Scientist: A tryptophan sits in one of the loops at this site, next to a pair of serines. The protein is the [ribosomal protein bS18]-alanine N-acetyltransferase of Candidatus Symbiobacter mobilis, and the binder is an 85-residue minibinder.

The target sequence: MREDQLDAVLALECSAHASSWSREHFLDCLRSGYHAQCWMDGDALLGFVVAMSGVDEAHLLDLAIAPRYQRQGWGRVLLNAVDAWACDTGAYNIWLEVRASNTRAIHVYRTHGYRSVGIRKAYYPCPDGSMEDAIVMNLHLYPVTP

The starting design: SDRARLFSPLEQAQRRHFYRLHMYFAKRFYAALRRNENDPDYPLSPKKVEHARRRMRFTLKMARHFALIGEEEEEVEMYEAYLRR

Colleague: That tryptophan is the target's W21, and the binder meets the surrounding site mainly with its first two helices. Every structure and outcome here is computed by modelling the interface, and none is measured.

Scientist: In the binder's first helix, A13 rests on the target's P125. Evaluate A13→F: better, worse or equivalent?

Colleague: A much worse binder, by prediction. The ring keeps P125 and reaches the target's M131, but the binder's R20 loses the target's A122 and Y123. The extra bulk probably disturbs how the helix sits against this loop.

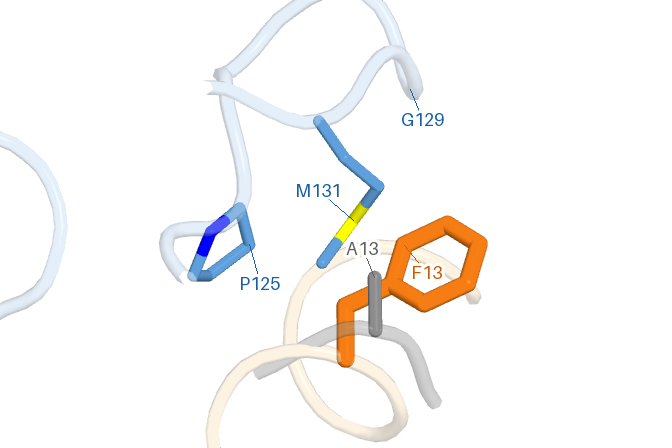
A13→F near the target's P125, G129 and M131, with the old side chain gray, the new one orange and target residues blue. Dashes in these pictures mark polar contacts in a single prediction; a bond that most other predictions lack is treated as absent in the text.

Scientist: R28, on the same binder helix, forms a salt bridge with the target's E57. If we make R28→M, do we lose affinity?

Colleague: Yes, predicted affinity falls sharply. Methionine lies against the target's H59 instead, and the binder's R20 and H22 lose contacts. A neutral chain apparently cannot replace the charge pairing.

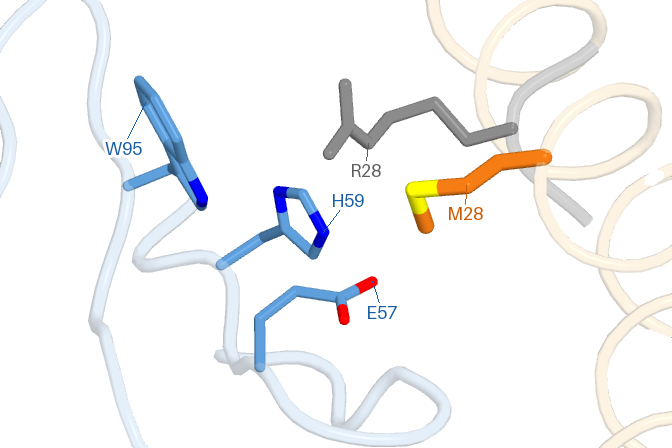
R28→M with the target's E57, H59 and W95.

Scientist: In the binder's second helix, F58 lies across the target's D28, S32 and Y34. Does F58→W cost us anything?

Colleague: Yes, the model loses binding. Of those partners, tryptophan keeps only S32. The larger ring system probably cannot settle where the phenyl ring does.

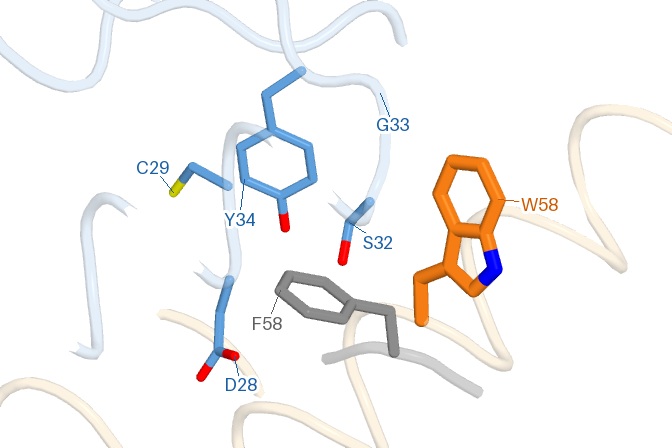
F58→W with the target's D28, C29, S32, G33 and Y34.

Scientist: H51, also in the second helix, rests on the target's S53 and hydrogen-bonds to its side chain and backbone. Give me a call on H51→T: keep, cut or indifferent?

Colleague: Cut; predicted binding worsens greatly. Threonine makes no lasting contact, likely because it is too short. The binder's R55 shifts to S53, abandoning the target's S32, G33 and Y34.

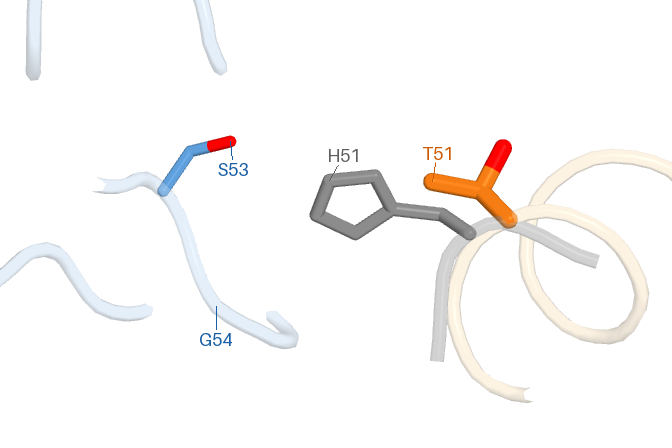
H51→T with the target's S53 and G54.

Scientist: The binder's R20, in the first helix, hydrogen-bonds to the backbone of the target's K121 and A122, touches Y123 and sits near R120. How does R20→Q alter the interaction?

Colleague: The predicted interaction is enhanced, so this design becomes the current lead. Glutamine keeps A122 and Y123 and adds a backbone hydrogen bond with R120. The binder's L10, A13 and Q14 also gain contact with the target's P127, G129 and P125, respectively. Removing a positive charge beside R120 plausibly lets the helix settle in.

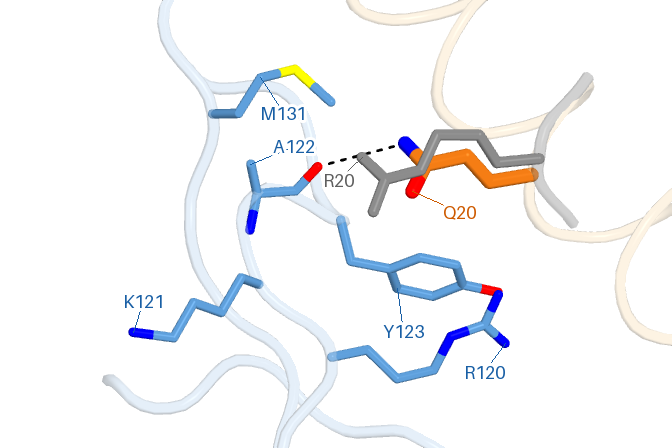
R20→Q with the target's R120, K121, A122, Y123 and M131.

Scientist: In the current lead, the binder's H51 touches the target's S53 and hydrogen-bonds to S53 and G54. Is H51→F better, worse or equivalent?

Colleague: About equivalent in the prediction, so we retain histidine. Phenylalanine lies against S53 and G54 without those hydrogen bonds. Taken with threonine, this suggests that a ring reaching the strand matters more than polarity.

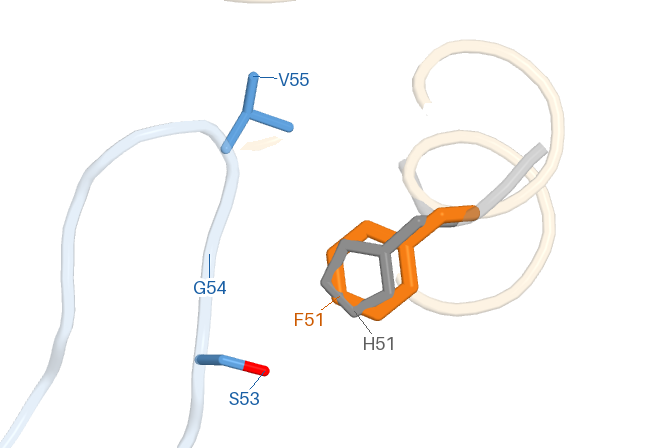
H51→F with the target's S53, G54 and V55.

Scientist: The binder's F58 now covers the target's D28, C29, S32 and Y34. Would we lose affinity with F58→M?

Colleague: Yes, a large loss is expected. Methionine holds only S32, although the binder's M62 picks up C29 and Y34. A flexible chain seems a poor substitute for a flat ring here.

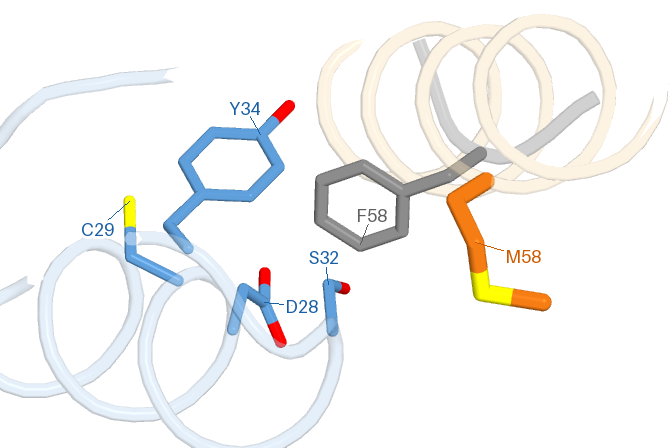
F58→M with the target's D28, C29, S32 and Y34.

Scientist: F18, in the binder's first helix, sits against the target's W21 and H25. Is there a cost to F18→L?

Colleague: Yes, some computed binding is lost. Leucine only grazes W21, and the binder's L10 and A13 let go of the target loop containing P127. These aromatic target residues probably favor a broad aromatic partner.

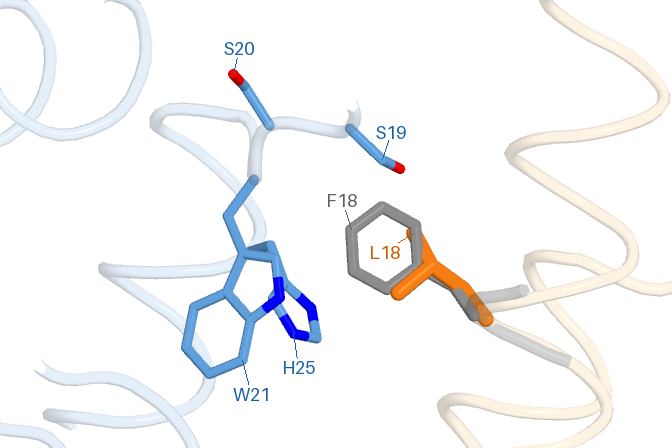
F18→L with the target's S19, S20, W21 and H25.

Scientist: The binder's Q20 hydrogen-bonds with the target's R120 and A122 and touches Y123. Keep, cut or indifferent on Q20→Y?

Colleague: Cut; modelled binding is far worse. Tyrosine finds no stable partner, and the contacts recently gained by the binder's L10, A13 and Q14 disappear. Neutrality alone is not enough; the position seems to suit a slim polar chain that can reach the target's backbone.

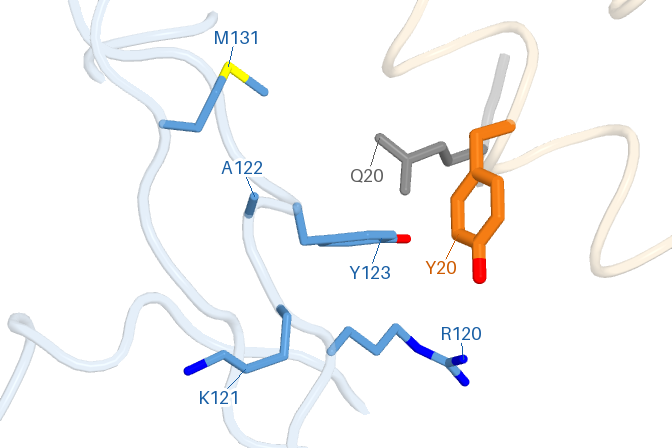
Q20→Y with the target's R120, K121, A122, Y123 and M131.

Scientist: Take the binder's F58, on the target's patch from D28 to Y34. What does F58→H do to the interaction?

Colleague: It diminishes the predicted interaction. Histidine touches and hydrogen-bonds to S32 but misses D28, C29 and Y34. The new bond apparently does not repay the lost coverage.

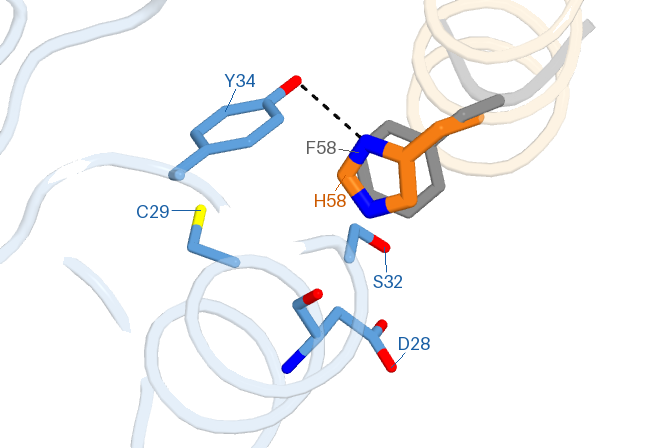
F58→H with the target's D28, C29, S32 and Y34.

Scientist: Evaluate F58→N, replacing that same binder ring on the target's D28, C29, S32 and Y34.

Colleague: A worse binder in the model. Asparagine touches only S32, while the binder's R55 bonds to the target's S53 and its M62 reaches Y34. The small amide likely leaves too much of the patch bare.

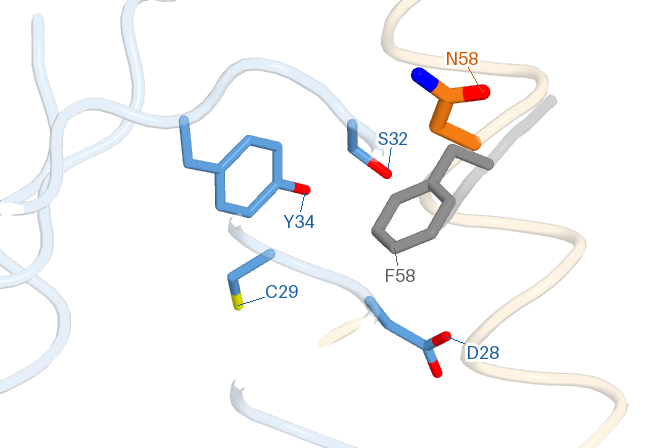
F58→N with the target's D28, C29, S32 and Y34.

Scientist: If we make F58→L in the binder, over the same target patch, does affinity drop?

Colleague: Yes, predicted affinity drops steeply. Leucine also keeps just S32, and the binder's A13 loses the target's P125 and G129. Hydrophobicity without the phenyl shape appears insufficient.

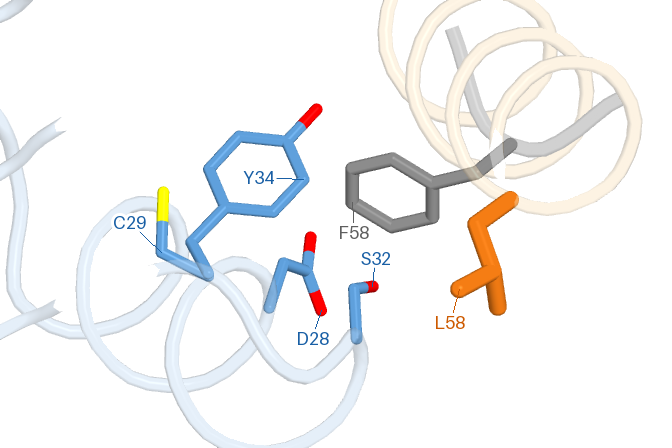
F58→L with the target's D28, C29, S32 and Y34.

Scientist: Farther along the binder's second helix, F66 leans on the target's H25. Does F66→Q cost us binding?

Colleague: Yes, a great deal, according to the prediction. Glutamine has no persistent target contact, and the binder's Q20 loses its hydrogen bonds to the target's R120 and A122. The ring may help seat the whole binder by bracing against H25.

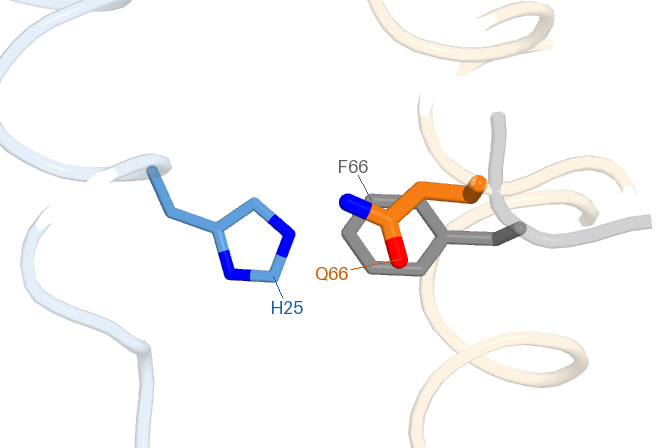
F66→Q with the target's H25.

Scientist: Y24, in the binder's first helix, lies along the target's R120. What is your call on Y24→H?

Colleague: Indifferent; predicted binding is roughly flat, and tyrosine stays. Histidine still lies against R120 and hydrogen-bonds to it, while the binder's Q20 loses its backbone bond there. The changes may simply offset each other.

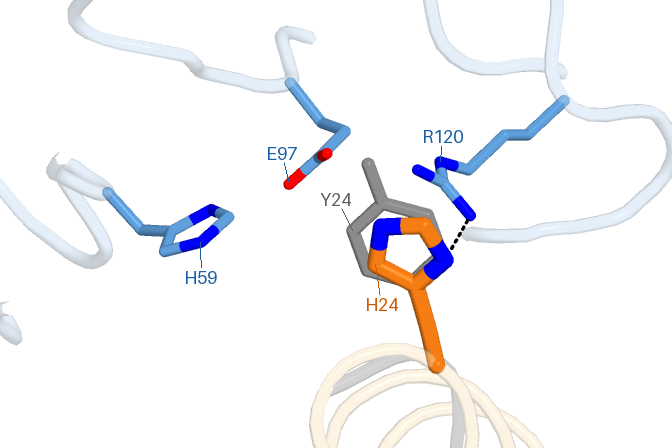
Y24→H with the target's H59, E97 and R120.

Scientist: With the binder's F58 spanning the target's D28, C29, S32 and Y34, state how F58→T changes the interaction.

Colleague: The modelled interaction is weakened. Threonine retains S32 alone, though the binder's M62 picks up C29. Again, lost coverage is the likely cause, but the contacts don't explain why these small polar residues fare less badly than leucine or methionine.

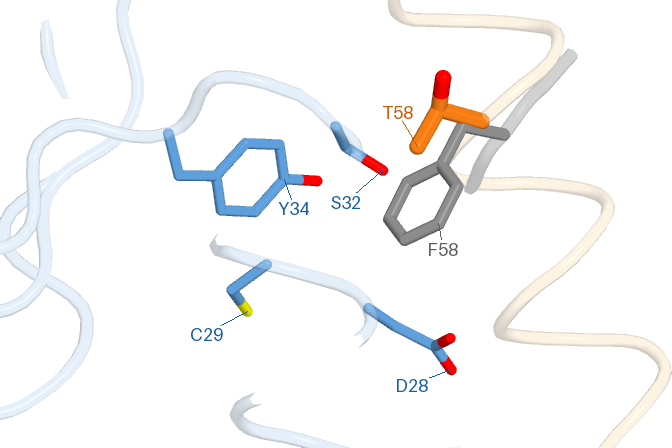
F58→T with the target's D28, C29, S32 and Y34.

Scientist: Next door in the binder, T59 just brushes the target's Y34. Is T59→S better, worse or equivalent?

Colleague: A better binder by prediction, and it becomes the current lead. Serine itself makes no sustained target contact. The binder's Y24 gains the target's H59 and its R55 gains G33, while its H22 and M62 stop resting on the target's H25. Dropping a methyl group may ease the fit, but the contacts offer no clear explanation.

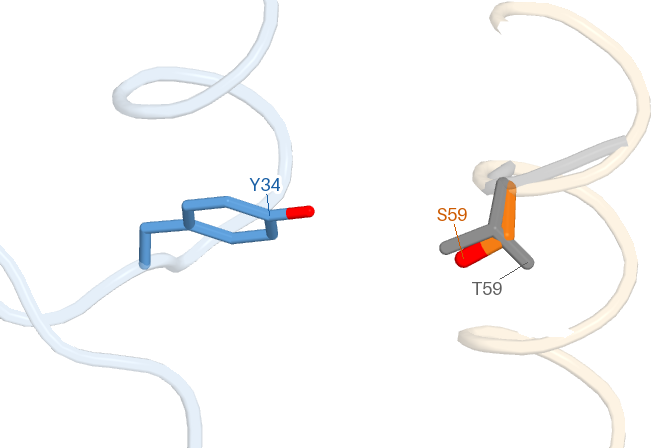
T59→S with the target's Y34.

Scientist: The binder's R28 still pairs with the target's E57. If we make R28→E, do we lose affinity?

Colleague: Yes, the predicted loss is severe. The model cannot place this design with confidence, so there are no new contacts to describe. Glutamate would put a negative charge beside E57, and together with methionine it suggests that the salt bridge is important.

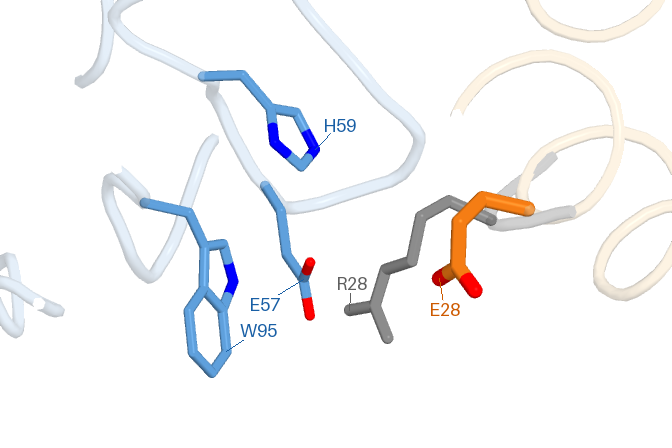
R28→E with the target's E57, H59 and W95.

Scientist: The binder's Y24 now touches the target's H59 and R120 and hydrogen-bonds to R120. Does Y24→Q cost anything?

Colleague: No real cost; computed binding holds, and the current lead is unchanged. Glutamine hydrogen-bonds to the target's R120 and Y123, and the binder's R28 takes up contact with H59. As with histidine, a polar link to R120 seems able to stand in for tyrosine.

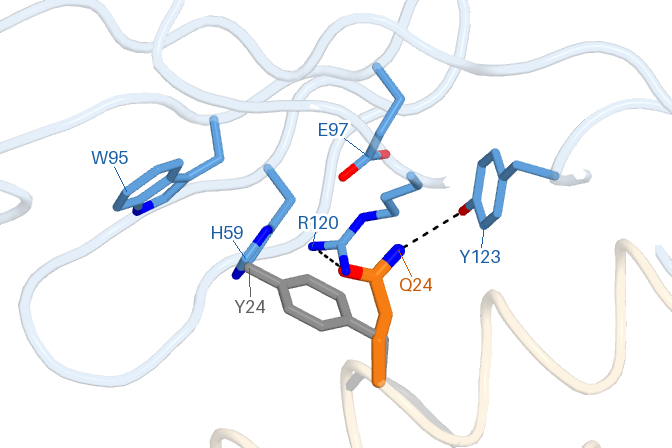
Y24→Q with the target's H59, W95, E97, R120 and Y123.

Scientist: Which design comes out best overall?

Colleague: The one carrying R20→Q and T59→S. It has a confidently modelled interface and is predicted to bind far better than the starting design.

Its sequence: SDRARLFSPLEQAQRRHFYQLHMYFAKRFYAALRRNENDPDYPLSPKKVEHARRRMRFSLKMARHFALIGEEEEEVEMYEAYLRR

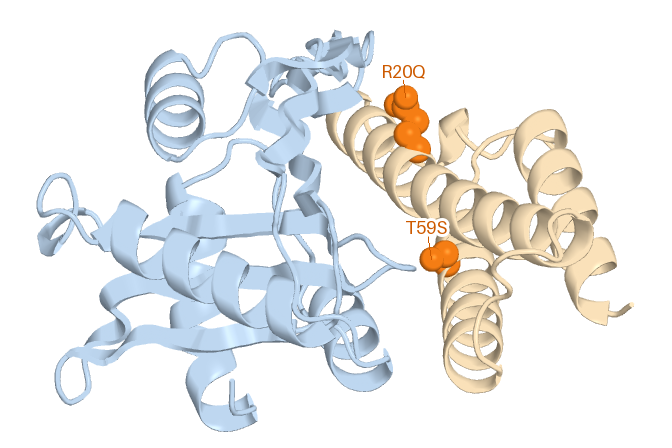
The final complex, with the target pale blue, the binder pale orange and the side chains that differ from the start as orange spheres.

Scientist: What does this target want from a binder?

Colleague: The predictions favor phenylalanine at binder positions 18, 58 and 66: the first against the target's W21 and H25, the second across D28, C29, S32 and Y34, and the third against H25. They also favor arginine at binder position 28, facing the target's E57, and a ring at 51, either histidine or phenylalanine, against its S53.

Near the target's R120, neutral glutamine does best at binder position 20, while 24 accepts tyrosine, histidine or glutamine. Small residues are preferred at binder positions 13 and 59. The binder's H17, F25, F29, K48 and R55 also hold the modelled interface, but no substitution tests them.

In the binder, the predictions argue against bulky rings at 13 or 20, a short side chain at 51, removing or reversing the charge at 28, and trading away the phenyl rings at 18, 58 and 66, even where the replacement is hydrophobic.